Mutations in a nanobody designed against an acylphosphatase-like protein

The target is an acylphosphatase-like domain-containing protein from unclassified Bacteroidota, possibly a single domain of it.

Target sequence: MDMKKHLDILIHEDLRNTGFVFLLLKKARHLDLAGRVGYNSNGEVFIEVEGFSDQFELLVDYCKKNPNSGENTRIEILPGEVKNYYNFEMSVF

Starting nanobody (VHH), numbered sequentially along the chain: EVQLVESGGGVVQPGGSLRLSCVASRINFKTAIMAWYRQTPGNQRDWLATIISEKVTVYADSVKGRFTVSRDNAKNTVYLQMNSLRPEDTALYYCRDEGPQYWGQGTLVTVSS

Here is the predicted structure of the unmutated complex.
Amino acid sequence: MDMKKHLDILIHEDLRNTGFVFLLLKKARHLDLAGRVGYNSNGEVFIEVEGFSDQFELLVDYCKKNPNSGENTRIEILPGEVKNYYNFEMSVF
Amino acid sequence: EVQLVESGGGVVQPGGSLRLSCVASRINFKTAIMAWYRQTPGNQRDWLATIISEKVTVYADSVKGRFTVSRDNAKNTVYLQMNSLRPEDTALYYCRDEGPQYWGQGTLVTVSS
Repeated sequence: MDMKKHLDILIHEDLRNTGFVFLLLKKARHLDLAGRVGYNSNGEVFIEVEGFSDQFELLVDYCKKNPNSGENTRIEILPGEVKNYYNFEMSVF
Repeated sequence: EVQLVESGGGVVQPGGSLRLSCVASRINFKTAIMAWYRQTPGNQRDWLATIISEKVTVYADSVKGRFTVSRDNAKNTVYLQMNSLRPEDTALYYCRDEGPQYWGQGTLVTVSS
């Protein structure tokens, strides 16, 4: 039985003014994921995402391959507790 | 209940290599998101790597290029290949199932002359 999971994803790059967050919103919604995306105080992208492993695979791969994030993008993944988000929206963290 | 058993730890000299294994039971391993962490006494566990699928892996900067995580779904096993080991890699190494967040008992790696 595959259980719903929650991952926190931090992209260690200042991506303000690249349009990446809007592209990520579209991708996450297309994948039927729930969660939130925004910037931390350093301008790095912070993502809370809830769903299943095959959806996460596609989202994380998207984050790694996105041309706006460059070839040396540092991604950190942390587990989190499921918050049961209903949709995927931009947020202030 | 879920059980995770790490093995392959030991004593190795700087520059050496070790391969850690973690055998998982009573989980749907095919869909499991597995990770490796390490811990030194008195400190929190440090994230090292996550494997979402055989093709999608993410590494902490401190180990990128030296450590490789892989999995064998037929054997319910996740591996950590550690190369170019340094004394600061000395720690208790844990695997974890990130979905339900179960931990193993850990396997000790000591890097010293």

All structures and binding effects described here, however plausible, are computed predictions and not measurements.

1. The first design carries V56→T and T57→D in the nanobody's CDR2, and it underperforms the starting sequence in silico. The mutations add a hydroxyl and a negative charge to the loop. Neither sequence can be placed on the target with confidence, so no contacts explain the difference. The starting design remains the running best.

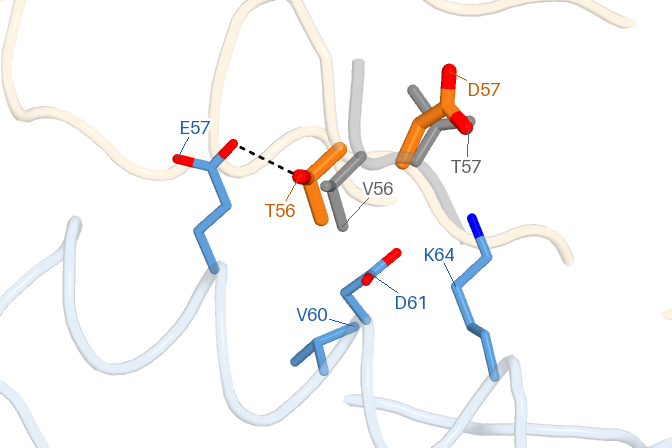
V56→T and T57→D with target E57, V60, D61 and K64; in close-ups, old side chains are gray, new ones orange and target residues blue. Each close-up shows one of several predicted models, with close polar atoms joined by dashes; a bond that most other predictions lack is treated as absent in the text.

2. With K55→D in CDR2 and E98→L in CDR3, the design underperforms the running best in silico. One mutation reverses a positive charge, and the other trades an acid for a hydrophobic side chain. The binding pose is still uncertain, leaving the cause unknown, and neither mutation is kept.

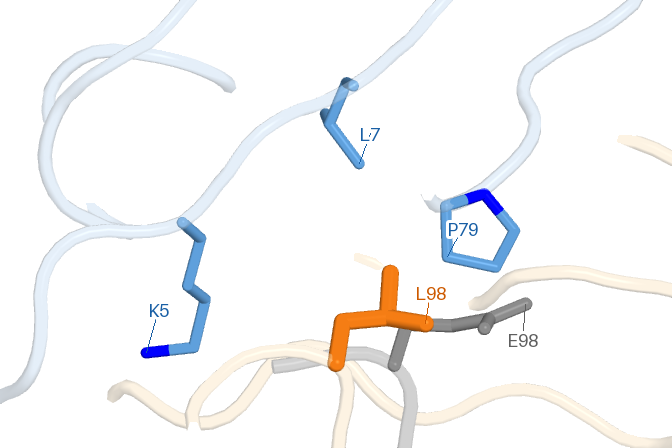
E98→L with target K5, L7 and P79.

3. Pairing K55→R with E98→D gives a design that far outperforms the running best in silico. A defined pose now emerges. Nanobody R55 forms salt bridges with E57 and D61 on a target helix, while D98 rests against target K5, on a strand, and forms a salt bridge with it. Both mutations preserve charge, so the gain may come from geometry: arginine's broad guanidinium group can span neighbouring acids, and aspartate holds its charge nearer the backbone. Their contributions cannot be separated, and both enter the new running best.

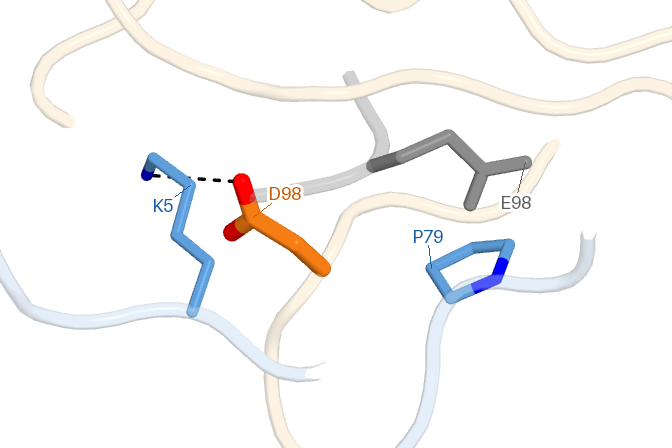
E98→D with target K5 and P79.

4. The CDR3 mutation G99→D underperforms by a wide margin in silico. The glycine only grazes target E81, and with aspartate in its place the model no longer settles on a pose. A further negative charge, next to the nanobody's D98 and near that target glutamate, is plausibly repelled. Glycine is retained.

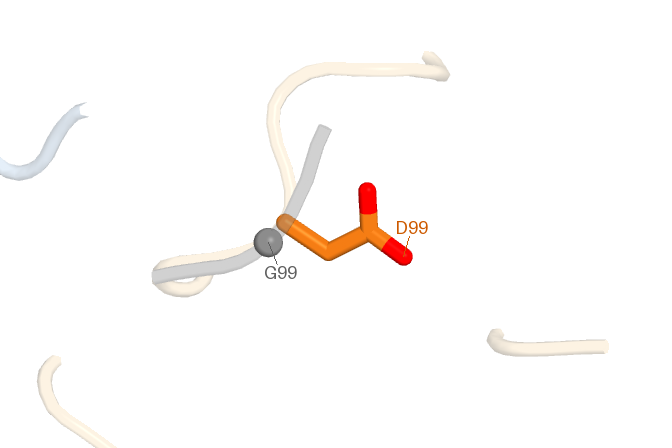
G99→D, with no target residue near enough to be drawn.

5. This design combines I33→Y in CDR1 with R96→P and P100→S in CDR3; in silico it greatly underperforms the running best. Nanobody I33 had nestled against target K5, L7 and F56, whereas R96 and P100 only brushed target P79 and E81, respectively. The variant has no reliable pose. Tyrosine may be too bulky for the isoleucine's site, or moving a proline may reshape CDR3, but no single cause is isolated. All three are discarded.

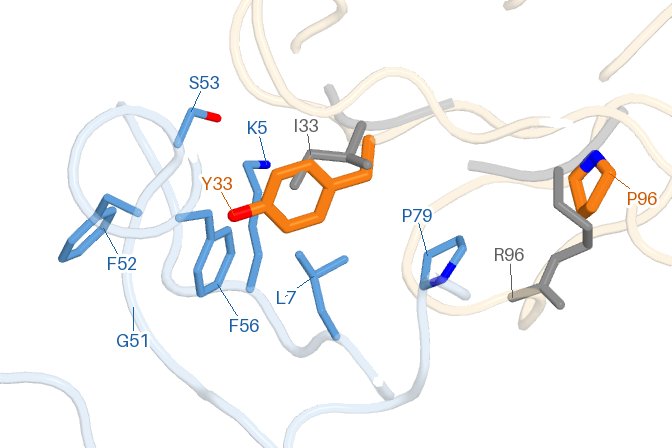
I33→Y and R96→P, overlaid on the earlier design's pose, with target residues including K5, L7, F56 and P79.

6. T57→Q in CDR2, together with D98→Y and G99→T in CDR3, outperforms the running best in silico by a large margin. Nanobody Y98 gives up the aspartate's salt bridge with target K5, but lies along the strand residues I77, L78 and P79 and hydrogen-bonds to the backbone of I77. Tyrosine suits such a site, offering a ring for nonpolar side chains and a hydroxyl for exposed backbone. T99 now sits against target K5, where glycine had only skimmed E81. Q57 makes a backbone hydrogen bond to target K64, which threonine scarcely reached.

The wider interface shifts as well. Nanobody I52 gains contact with target F56 and E57, while A35 and Y37 lose P79 and L78, respectively, and R55 comes near the like-charged target K65. The better fit along the strand and helix probably outweighs these costs, though no one mutation can take the credit. All three are carried into the new running best.

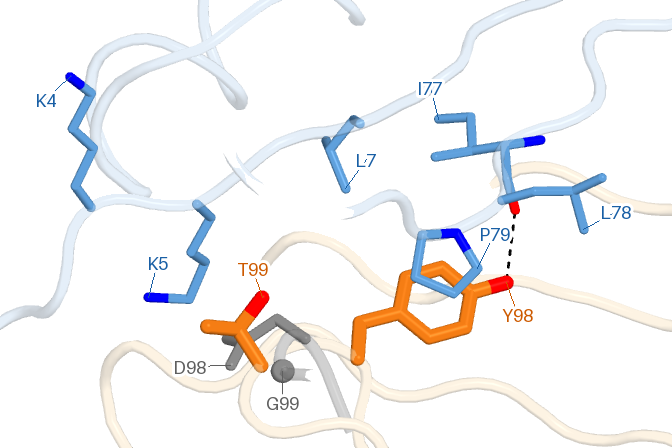
D98→Y and G99→T with target residues including K5, L7, I77, L78 and P79.

7. On its own, I52→T in CDR2 severely underperforms in silico. The isoleucine lies among target F56, E57, V60 and I77, touching both helix and strand, and the threonine variant cannot be positioned reliably. Threonine is similarly branched but smaller and polar, so it probably underfills this largely hydrophobic site and brings a hydroxyl where none is favored. Isoleucine stays.

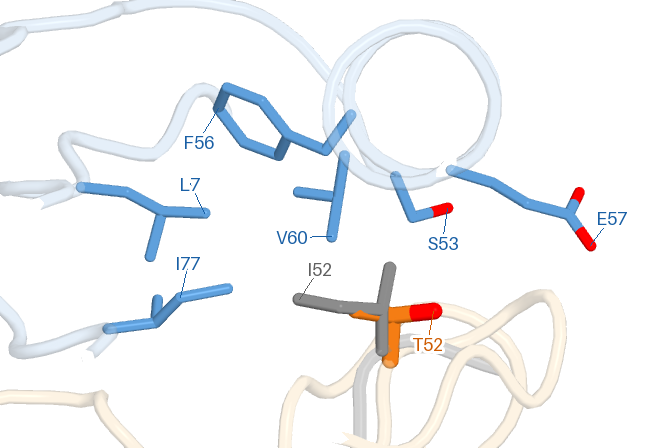
I52→T, overlaid on the earlier design's pose, with target residues including F56, E57, V60 and I77.

8. When S53→D in CDR2 accompanies Y98→F in CDR3, the design strongly underperforms the running best in silico. No dependable pose remains. Nanobody S53 had touched and hydrogen-bonded to target E57, an acid that aspartate would be expected to repel. Phenylalanine keeps the ring of Y98 but lacks the hydroxyl that probably supplies its bond to the backbone of target I77. Either change could be responsible, and neither is adopted.

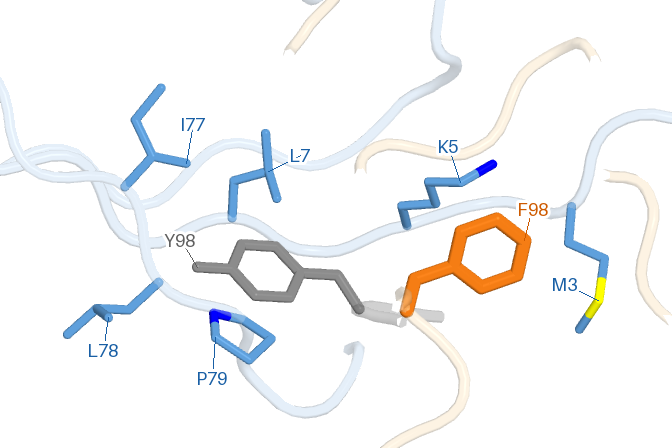
Y98→F, overlaid on the earlier design's pose, with target residues including L7, I77, L78 and P79.

9. I52→Q and V58→M in CDR2, with Q101→S in CDR3, yield a design that underperforms heavily in silico. Its placement on the target is unresolved. Glutamine puts a polar amide in the hydrophobic site of nanobody I52. Methionine lengthens a side chain that already met target K64, I75 and I77, and serine shortens one that rested on target P79. The result with threonine makes position 52 a likely contributor, although the others may also matter. The running best is unchanged.

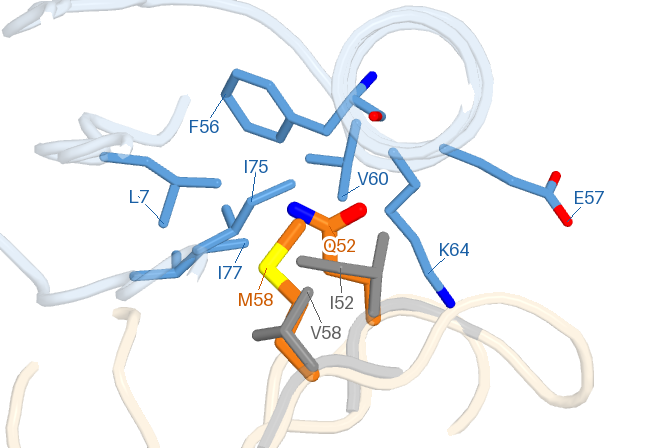
I52→Q and V58→M, overlaid on the earlier design's pose, with target residues including F56, V60, K64, I75 and I77.

10. The next design has S53→Y in CDR2 and R96→I in CDR3, and in silico it underperforms by a long way. The tyrosine spreads over the target's S53, D54 and E57 but loses the serine's hydrogen bond to E57. Isoleucine makes no stable contact, where arginine had leaned on target P79. Although nanobody T31 gains a backbone hydrogen bond to target S53, R55 moves away from target D61 and K65, losing a salt bridge, and V58 parts from target K64. The bulky ring may displace CDR2 along the helix, but the two mutations are confounded. Both are dropped.

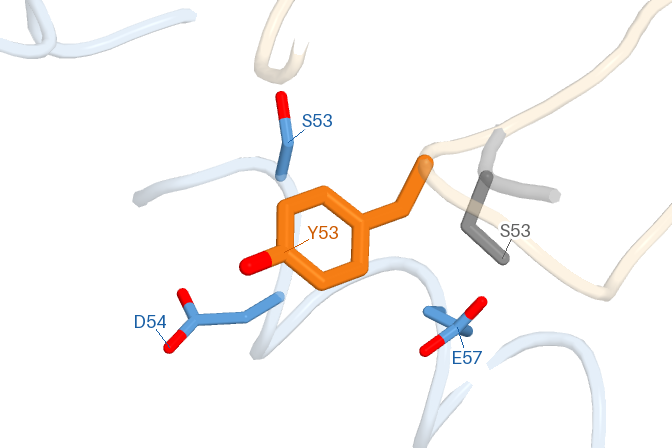
Nanobody S53→Y with the target's S53, D54 and E57.

11. Q101→V, a single mutation in CDR3, underperforms the running best in silico. Valine contacts target P79 just as glutamine does. The losses lie elsewhere: the nanobody's framework residue W47 leaves target L78, and R55 loses its salt bridge with target D61 while also escaping K65. A longer, polar side chain may help set the nanobody's orientation, though the local contacts do not show how. Glutamine is kept.

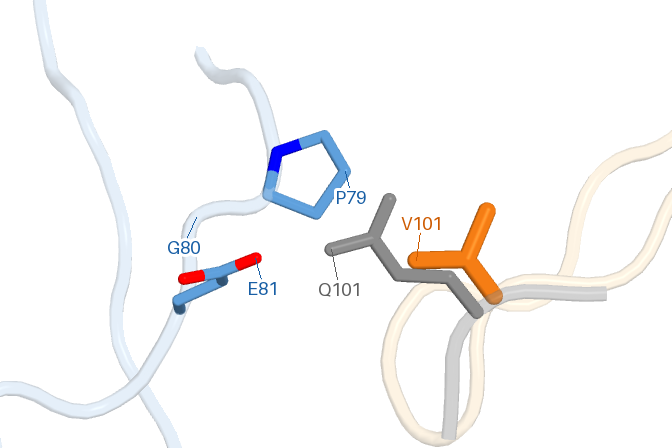
Q101→V with target P79, G80 and E81.

12. In silico, R96→M in CDR3 greatly underperforms the running best. Methionine preserves the contact with target P79, yet nanobody W47 loses target L78, T50 loses its hydrogen bond to the backbone of I77, and I52 loses V60. Since the isoleucine variant at position 96 also fared poorly, arginine's charged end may support the nanobody's conformation in a way that a nonpolar chain cannot. The direct contact does not explain the result, and R96 remains.

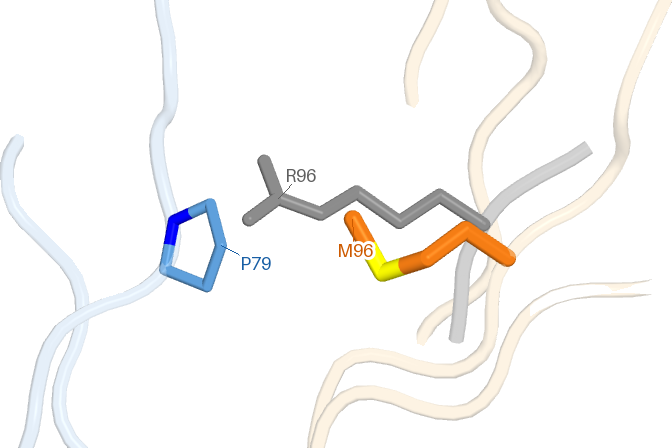
R96→M with target P79.

13. A design bearing I52→G and Y59→D, both in CDR2, underperforms drastically in silico. It adopts no well-defined pose. Glycine removes the whole side chain that met target F56, E57, V60 and I77, whereas the tyrosine had only glancing contact with target R74 and I75. An emptied hydrophobic site is the likelier cause, in keeping with the other variants at position 52, but Y59→D is not tested alone. Neither is carried forward.

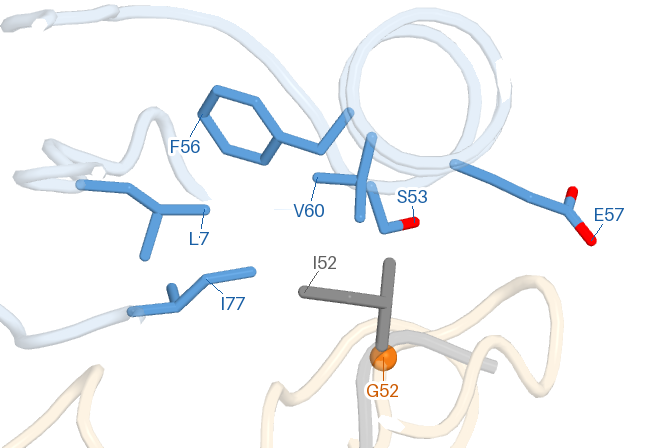
I52→G, overlaid on the earlier design's pose, with target residues including F56, E57, V60 and I77.

14. R55→H in CDR2 is combined with Y98→F in CDR3, and the design substantially underperforms the running best in silico. Histidine, shorter and mostly neutral, hardly reaches target E57. Both of arginine's salt bridges disappear, as does its unfavorable approach to target K65. Phenylalanine lies against target L7, I77, L78 and P79 but makes no hydrogen bond to the I77 backbone. With the ring still in place, the lost polar interactions are the probable cause, in unknown proportions. R55 and Y98 are retained.

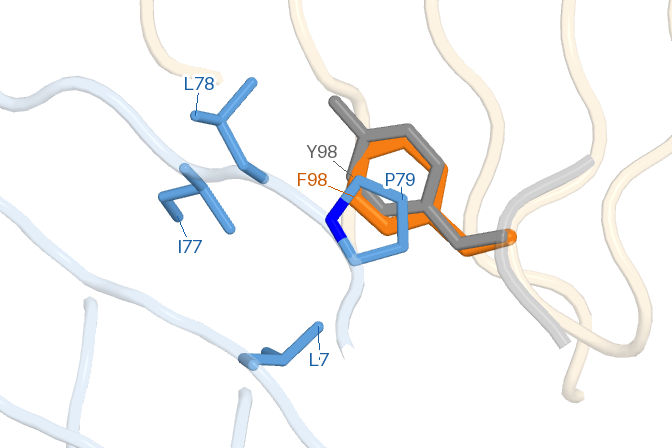
Y98→F with target L7, I77, L78 and P79.

15. With N28→S in CDR1, the design outperforms the running best in silico. Asparagine makes only faint contact with M1 and D2 at the start of the target chain, whereas serine hydrogen-bonds to the backbone of M1. The shorter polar side chain apparently fits this edge of the interface better, adding a bond with little bulk. This design becomes the running best.

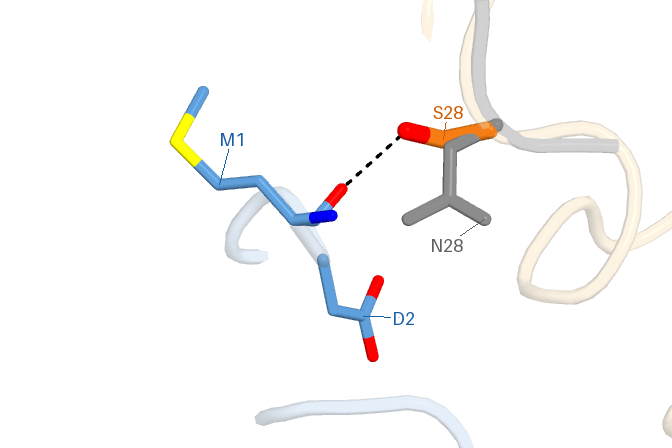
N28→S with target M1 and D2.

16. Introducing V56→K in CDR2 and Y98→I in CDR3 makes the design underperform sharply in silico. The pose becomes uncertain. Nanobody V56 had sat against target E57 and V60, and a long, charged lysine may fit there poorly despite the nearby acid. Isoleucine removes both the ring and the hydroxyl with which Y98 engaged target L7 and I77 to P79. This design cannot distinguish the two effects, and it is set aside.

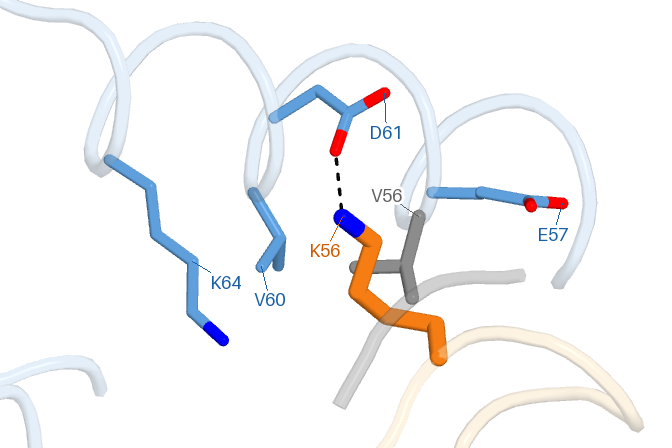
V56→K with target E57, V60, D61 and K64.

17. Tested alone, Y98→I underperforms the running best in silico by a large margin. Isoleucine reaches only target P79, losing the tyrosine's contacts with L7, I77 and L78 and its backbone hydrogen bond. CDR1 loosens too: nanobody T31 loses its hydrogen bond to target D2, and I33 leaves target K5 and F56. Hydrophobicity alone therefore seems insufficient here, and this mutation could account for much of the preceding result. Tyrosine stays.

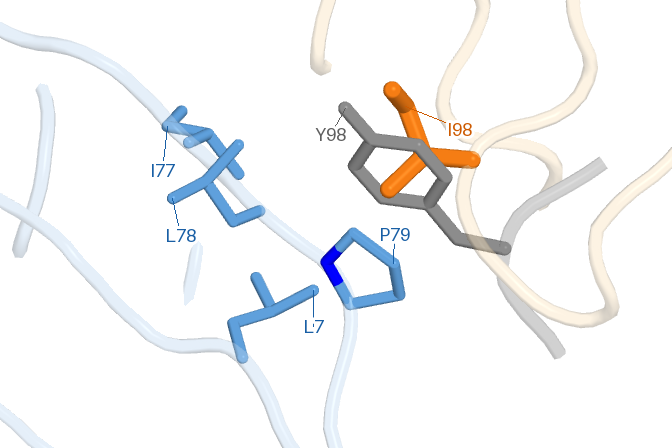
Y98→I with target L7, I77, L78 and P79.

The best design overall is design 15, which differs from the start by N28→S, K55→R, T57→Q, E98→Y and G99→T. It far outperforms the starting nanobody in silico, and its interface is predicted with confidence.

Final sequence: EVQLVESGGGVVQPGGSLRLSCVASRISFKTAIMAWYRQTPGNQRDWLATIISERVQVYADSVKGRFTVSRDNAKNTVYLQMNSLRPEDTALYYCRDYTPQYWGQGTLVTVSS

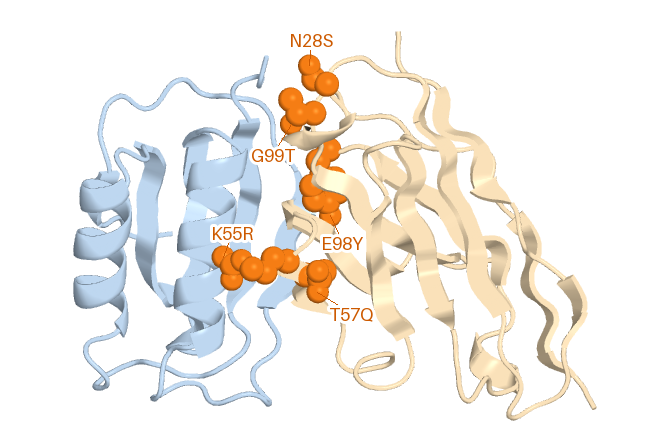
The final complex, with the target in pale blue, the nanobody in pale orange and side chains that differ from the start as orange spheres.

The predictions favor a binder that covers the nonpolar surface formed by target L7, F56, V60 and I77 to P79. The clearest requirements, each supported by a single mutation, are isoleucine at nanobody position 52, between helix and strand, and tyrosine at 98, where it combines broad contact with a hydrogen bond to the I77 backbone. Hydrophobic side chains at nanobody positions 33, 47, 56 and 58 extend this cover, and T50 also bonds to the I77 backbone.

Around that core, the models favor matched polar groups. On the target helix, nanobody R55 pairs with E57 and D61, a small hydroxyl at 53 bonds to E57, and Q57 makes a backbone bond to K64, although these are tested only in combination. Near the start of the target chain, nanobody S28 and T31 bond to M1 and D2, and T99 rests on K5. Arginine at 96 and glutamine at 101 are preferred beside target P79, with Q101 also bonding to E81 in the final model.

The changes to avoid, according to the predictions, are a smaller or polar residue at nanobody position 52, an aliphatic one at 98, and nonpolar replacements at 96 or 101, even when they keep the local contact. Added negative charge near target E81 also appears unfavorable, as does, less certainly, an acid facing target E57.